Biochemist: The target is an AcrR family transcriptional regulator from Actinomycetes.

Target sequence: MNRALFDVAVTLLEKHGWEALNLDRIAEAAGVSRATVWRHGVTRTSVEGELRRQLAEDYRTLLWPVLTMPGTGADRLAAALDALCAVCDRHLALLAHSEMFLHDAPLVDDAGAEVNLLAPFVRILEDGTADGSLGPVAEPWPYAVVLFTSVTLPYVHVRVRHAEYGWTAERARAFVLGLVADGYRPRPRPLAP

Starting binder: GDDRIEEQLRLIAQVAGMLLAAETEEELDEVEREVREMMKDRKVDPFFRRKIEFKFEVMRRAR

Predicted complex (target, then binder):
């Protein structure tokens, strides 16, 4: 895909949502003819497809090494949640205007293989239960869904929708991951309300 | 304001913690009931409300 036209389209998506991705708007924003945009095949469908492909590749690239890093399952979980925030940061335009990252649609990589967003977390939960670093998890799949969506949903929301309150990547990571850590670790008892 | 956003994030985390702590179907049913009451009494951003409701759907299918 033509990089310049793609970048213009992503900027339109970021600012105005999917409805802005049409031939006229892309051509105007890029300073080219409608025929040029048409000839390069830059459409809502092709832009979404490329963004989904890039998300799948980044997810694999950032999450796969965590599965085999040294340490316990708990160490890997913390690293995976941080990597998840990094994936969100690279794909805020898509995630702000789509529900796909939020469980609604499967991702497909360059080879046509389905990328399961929950599989790394299920594996980490199983490993952490086996090595004793995480508490027992009766059903790892639902646990992974709750954990995954408890990071991705609030993270993307504050980074995109509440920028006026200074929700940088550093701040969002600290706040969201801190709250989630309290939710998944066994604790002897609450300290105070 | 910023305080309202942080309060809603704490609600999301609290709901997640309650769901993760439930060990039986009866406890999960109680969590679902309690969370619905919590959301009834608060002005929850529709975006977060939809995502909390999705978590209930996932947990019910898994049972």

Structural biologist: Nothing here has been assayed, so all structures and effects on binding are a model's predictions.

Biochemist: The first mutant gives the binder p.Leu9Arg, p.Phe48Tyr and p.Phe54Gln. What happens?

Structural biologist: The starting design has no reliable placement on the target, so the old residues have no known partners. Predicted binding is reduced. The mutant is also unplaced, leaving no contacts to explain why.

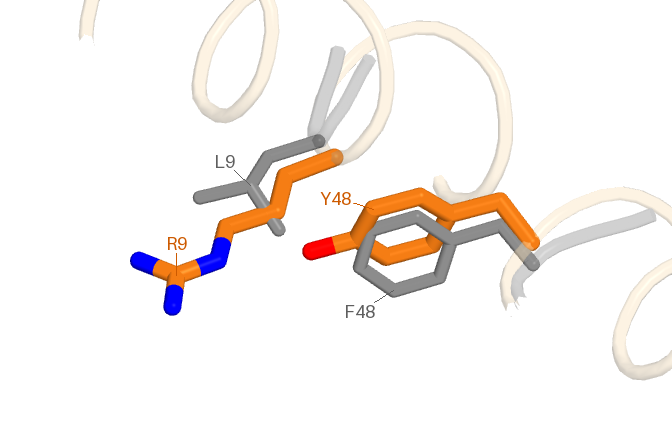
Binder replacements p.Leu9Arg and p.Phe48Tyr, the old binder overlaid on the new pose, with old side chains gray, new ones orange and target residues blue, though none is near enough to appear here. Only one of the repeated predictions is pictured each time, with dashes for its possible hydrogen bonds; the text counts only contacts that most of the models share.

Biochemist: And p.Asp2Pro with p.Lys51Trp?

Structural biologist: Against the starting design, predicted binding is essentially unchanged. The pose stays uncertain.

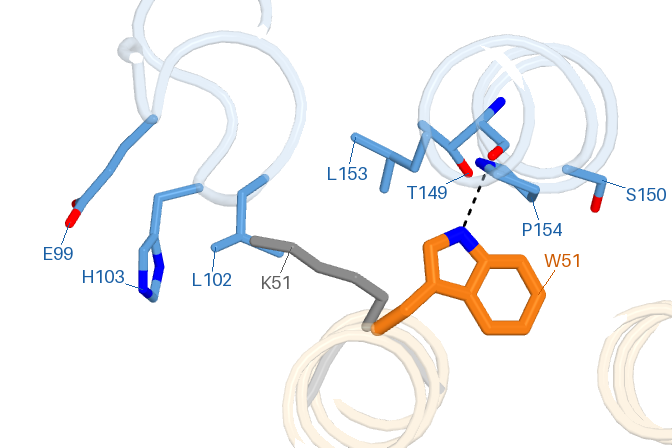
Binder p.Lys51Trp near target Leu102, Leu153 and Pro154.

Biochemist: What about p.Ile5Val, p.Ala13His and p.Gln14Glu, all in the first helix?

Structural biologist: That mutant comes out about level with the start, still without a dependable pose.

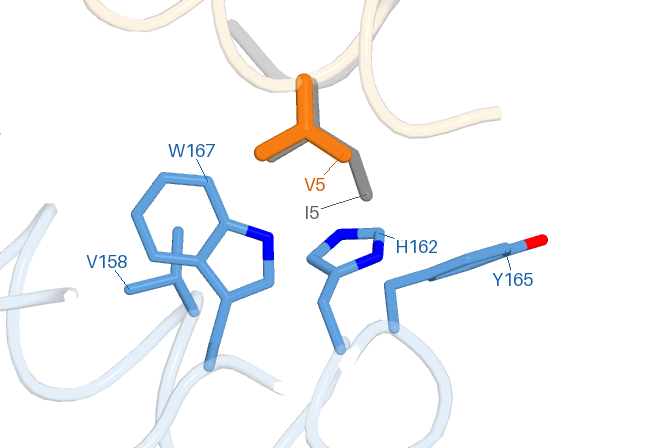
Binder p.Ile5Val near target His162, Tyr165 and Trp167.

Biochemist: In the third helix, p.Arg50Asn and p.Met59Glu?

Structural biologist: The calculation disfavors them. With neither design reliably docked, I can't say why.

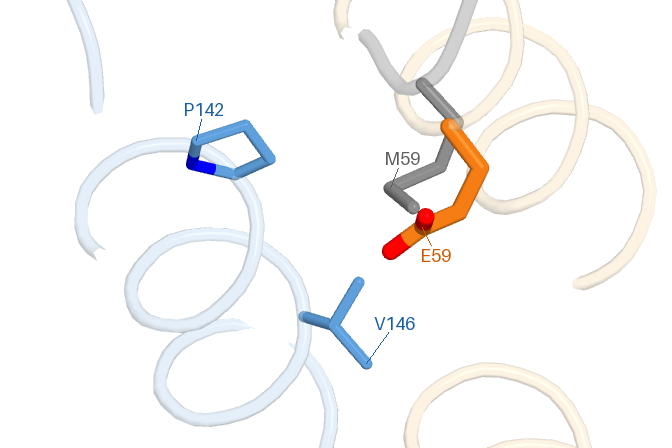
Binder p.Met59Glu near target Pro142 and Val146.

Biochemist: How does p.Ala13Gly do with p.Phe54Gln?

Structural biologist: It is roughly equal to the start by the score, and no trustworthy interface emerges.

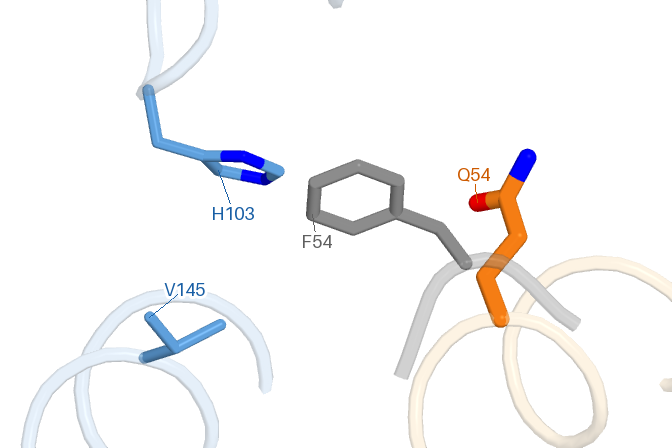
Binder p.Phe54Gln near target His103 and Val145.

Biochemist: And p.Ala13His paired with p.Lys51Trp?

Structural biologist: Neither old residue has an assignable contact. Predicted binding is greatly improved, making this the best design so far. The binder now has a definite pose, with His13 against target Leu179 and Val180, and Trp51 against target Leu153, Pro154 and His157. The rings probably anchor two helices on largely nonpolar patches. Each appeared earlier without benefit, so both may be needed, or their earlier companions may have masked a gain.

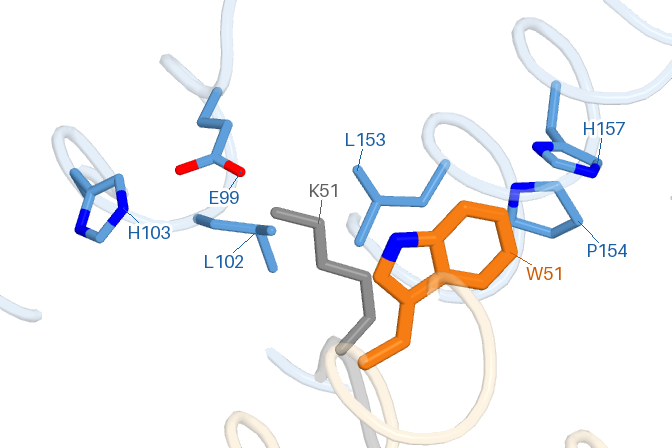
Binder p.Lys51Trp near target Leu153, Pro154 and His157.

Biochemist: From there, what if those positions take p.His13Met and p.Trp51Leu?

Structural biologist: Both ring contacts I just described are at stake, and the mutant comes out behind in the prediction. Met13 touches target Ser150 and Leu179 but not Val180, while Leu51 misses target His157. Nonpolar character alone seems insufficient, though either replacement could be responsible.

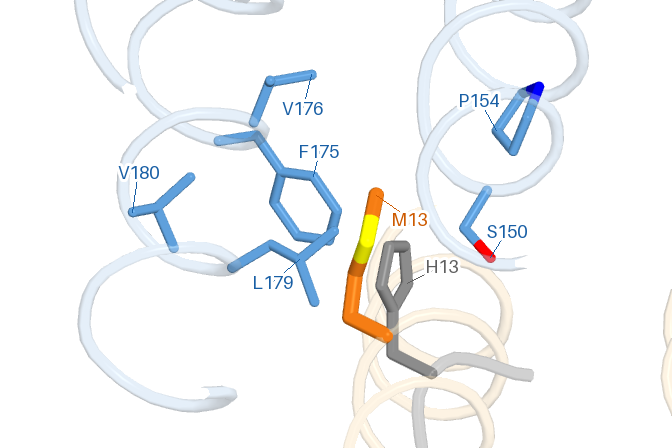
Binder p.His13Met near target Ser150, Leu179 and Val180.

Biochemist: What about p.Asp2Glu and p.Met59Ala?

Structural biologist: Binder Asp2 touches target Tyr165, hydrogen-bonds to Trp167 and forms a salt bridge with Arg171. Binder Met59 rests on target Val146. The mutant is far inferior by the score and loses its defined pose. Glutamate keeps the charge but may overreach, while alanine removes nonpolar bulk.

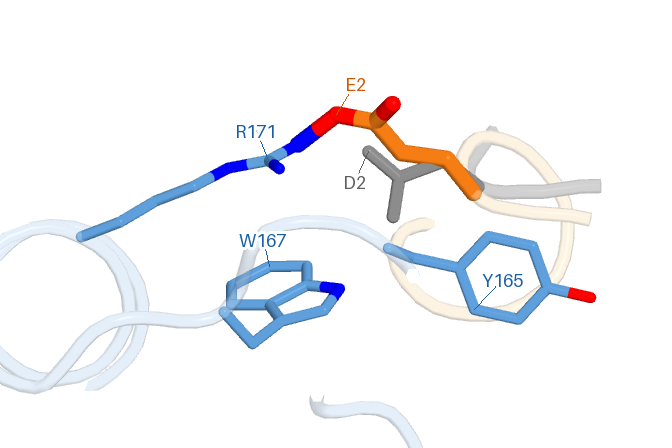
Binder p.Asp2Glu near target Tyr165, Trp167 and Arg171.

Biochemist: And p.Leu20Met with p.Lys55Glu?

Structural biologist: Binder Leu20 meets target Tyr143, Val146 and Tyr184, and binder Lys55 lies along target Val146 and Ser150, hydrogen-bonding to Thr149. Predicted binding is reduced. Met20 keeps leucine's partners, but Glu55 retains only the hydrogen bond, so lost packing there is a plausible cause.

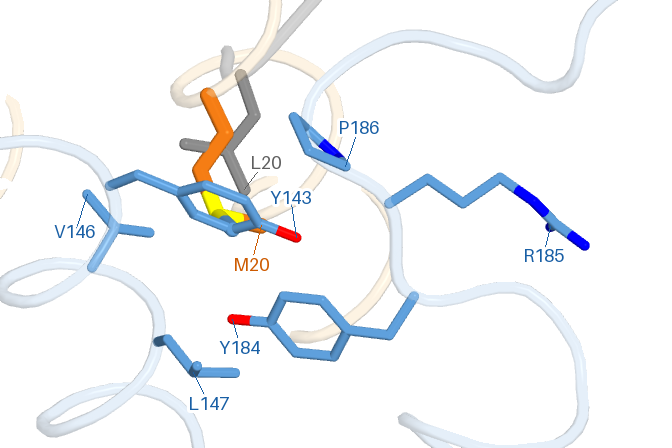
Binder p.Leu20Met near target Tyr143, Val146 and Tyr184.

Biochemist: How about p.Gly17Gln, p.Phe48Tyr and p.Lys55Trp?

Structural biologist: Binder Gly17 only grazes target Tyr184, Phe48 leans on target His157, and Lys55 sits as before. The calculation favors this mutant, and all three replacements carry forward. Gln17 reaches target Gly183, Tyr48 keeps target His157, and Trp55 preserves lysine's contacts, including the hydrogen bond. A broad ring may cover target Val146 better, but the credit is shared.

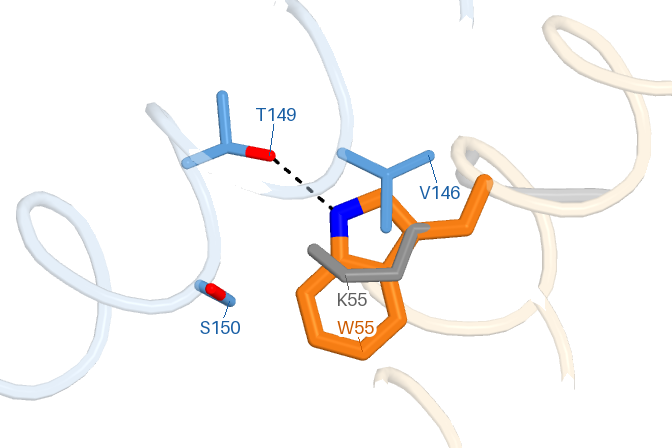
Binder p.Lys55Trp near target Val146, Thr149 and Ser150.

Biochemist: Then p.Phe47Tyr and p.Trp55Tyr?

Structural biologist: Binder Phe47 contacts target His157 and Arg161, and Trp55 spans target Val146, Thr149 and Ser150. The mutant is inferior by the score to the best design so far. Tyr47 loses target Arg161, while Tyr55 adds hydrogen bonds to the target backbone at Thr149 and Ser150. Those bonds apparently don't compensate, perhaps because burying a hydroxyl costs its contact with water.

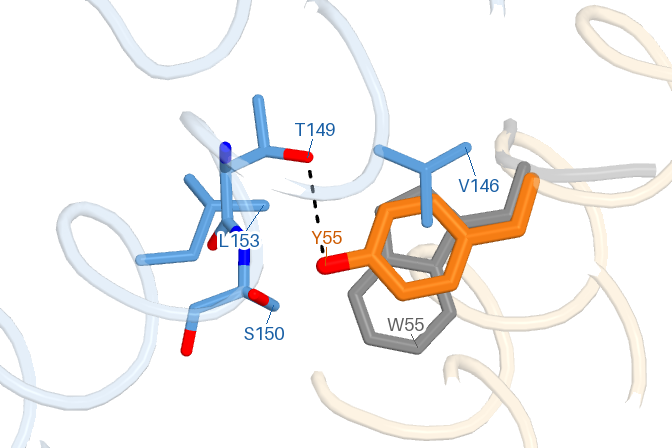
Binder p.Trp55Tyr near target Val146, Thr149 and Ser150.

Biochemist: What follows from p.Leu20Ala, p.Phe47Tyr and p.Trp51Lys?

Structural biologist: Binder Leu20 now touches target Tyr143 and Val146, Phe47 is as before, and Trp51 covers target Leu153, Pro154 and His157. Predicted binding is sharply reduced, and the pose shifts. Ala20 keeps only target Tyr143, Tyr47 moves to target Leu153, and Lys51 meets target Leu102 and Leu153. A charge among leucines and a shrunken side chain at 20 could both hurt.

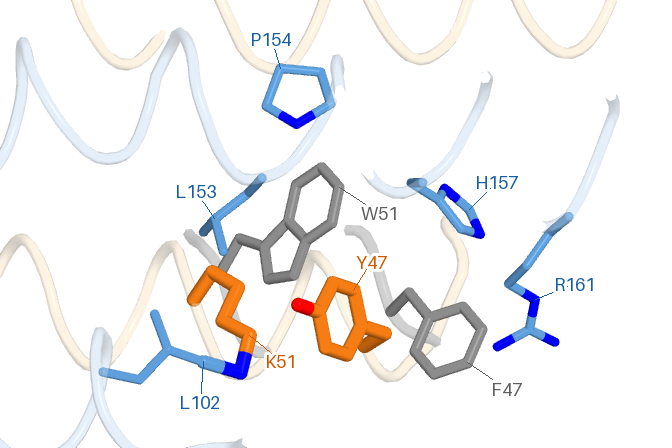
Binder p.Trp51Lys and p.Phe47Tyr near target Leu102, Leu153 and His157.

Biochemist: And p.Glu6Gln, p.Ala16Met and p.Leu20Lys?

Structural biologist: Binder Glu6 lies against target Trp167 and Phe175 and pairs with Arg171. Binder Ala16 skims target Val146 and Ser150, and Leu20 is as before. This mutant comes out far behind in the prediction. Met16 adds contacts, including target Tyr143 and Val180, and Lys20 extends toward target Gly135 and Val137, but Gln6 loses the salt bridge. That loss may matter, as may crowding by methionine.

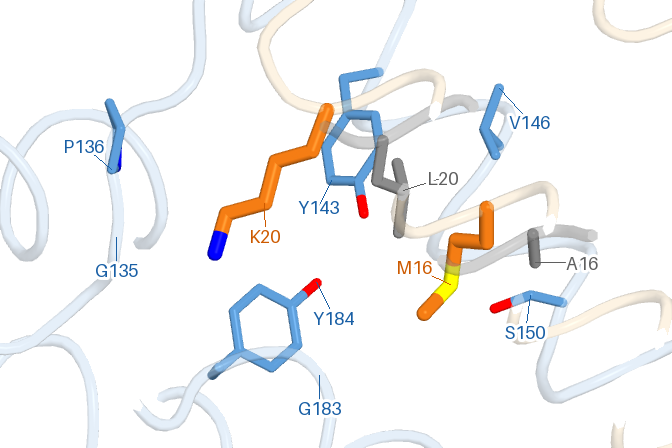
Binder p.Leu20Lys and p.Ala16Met near target Gly135, Tyr143 and Val146.

Biochemist: What of p.His13Arg with p.Leu20Thr?

Structural biologist: Binder His13 contacts target Leu179 and Val180, with a hydrogen bond to the Leu179 backbone, and Leu20 covers target Tyr143 and Val146. The calculation strongly disfavors the pair, and the binder can no longer be placed reliably. A long, charged arginine may not fit histidine's nonpolar site, and threonine brings a hydroxyl to another.

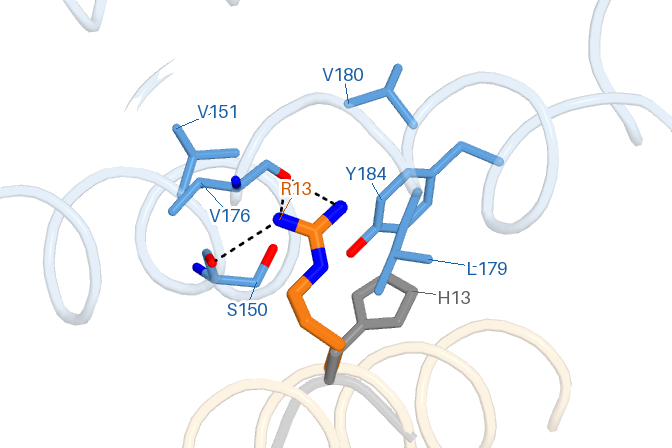
Binder p.His13Arg near target Leu179 and Val180.

Biochemist: And p.Leu20Arg with p.Ala62Leu?

Structural biologist: Leu20 has those same partners, and binder Ala62 touches target Glu139 and Pro142. Predicted binding is about unchanged, so neither replacement is kept. Arg20 leaves target Val146 and hydrogen-bonds to the target backbone at Pro136 and Gly183, while Leu62 touches only target Pro142. Gains and losses may cancel, with arginine long enough to carry its charge to polar partners.

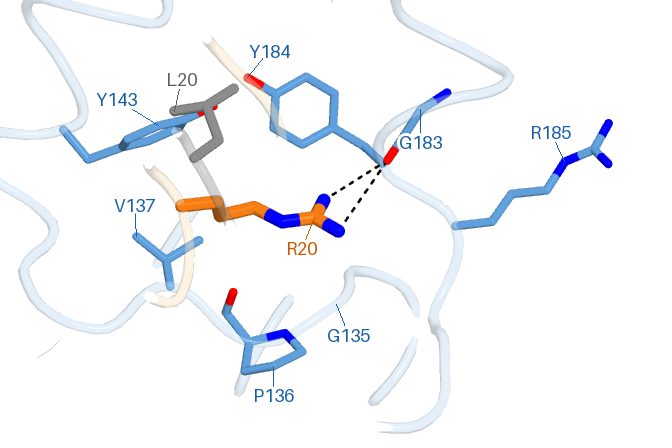
Binder p.Leu20Arg near target Pro136, Tyr143 and Gly183.

Biochemist: How do p.Ile12Phe and p.Leu20Val fare?

Structural biologist: Binder Ile12 makes no consistent contact, while Leu20 sits on target Tyr143 and Val146. The mutant is superior by the score and becomes the best design so far. Phe12 reaches target Ser150, Leu153 and Pro154, and Val20 keeps leucine's partners. Binder Trp51 gives up target Pro154 and His157, while binder Asp45 gains a hydrogen bond to that histidine. The new ring probably fills unused space, although valine may contribute.

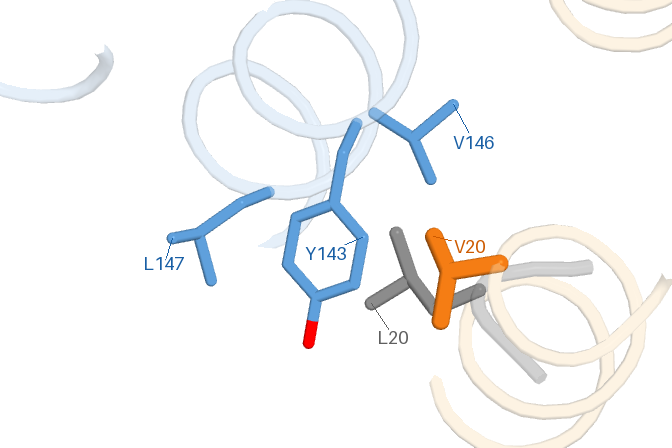
Binder p.Leu20Val near target Tyr143, Val146 and Leu147.

Biochemist: And p.Asp3Glu, p.Gln8Asn and p.Gln14Glu?

Structural biologist: None of the old residues consistently touches the target. The mutant comes out about even in the prediction and isn't kept. The new residues also stay clear of the target, which probably explains it.

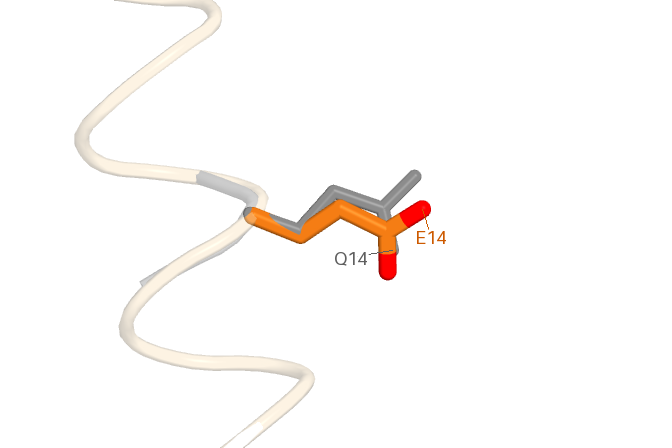
Binder p.Gln14Glu, with no target residue near enough to draw.

Biochemist: Which design is best overall?

Structural biologist: The one carrying p.Ile12Phe, p.Ala13His, p.Gly17Gln, p.Leu20Val, p.Phe48Tyr, p.Lys51Trp and p.Lys55Trp. It comes out far ahead of the start in the prediction, with a confidently modelled interface.

Final binder: GDDRIEEQLRLFHQVAQMLVAAETEEELDEVEREVREMMKDRKVDPFYRRWIEFWFEVMRRAR

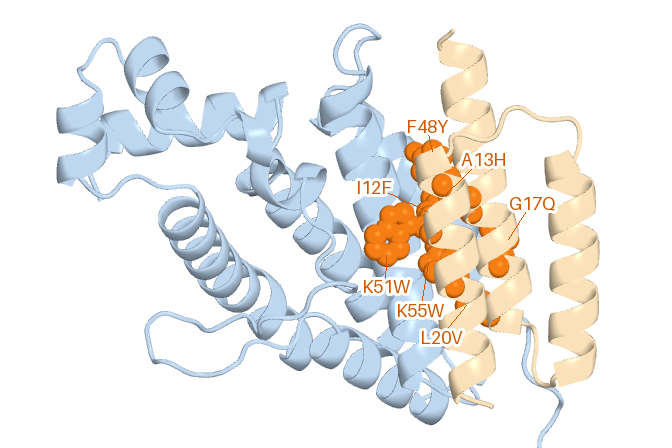
The final complex, with the target pale blue, the binder pale orange and side chains that differ from the start as orange spheres.

Biochemist: So what does this target want?

Structural biologist: The predictions favor two helices presenting rings to a largely nonpolar surface. On the binder's first helix, that means Phe12 against target Leu153 and Pro154, and His13 against target Leu179 and Val180. Binder Leu9 adds nonpolar contact with target Val158 and Phe175, and valine or leucine at 20 covers target Tyr143 and Val146.

On the third helix, they favor Trp51 and Phe54 against target Phe101 and Leu102, Trp55 across target Val146 to Ser150, and aromatics at 47 and 48 beside target His157. Charges pair up at the ends and edges, with binder Asp2 and Glu6 meeting target Arg171, binder Arg50 meeting target Glu99, and binder Arg63 meeting target Glu139.

Since replacements always came in groups, the warnings are inferences. The predictions argue against replacing the rings at 13, 51 and 55, altering the acids at 2 and 6, shrinking 20 or 59 to alanine, and trusting extra hydrogen bonds to make up for lost packing.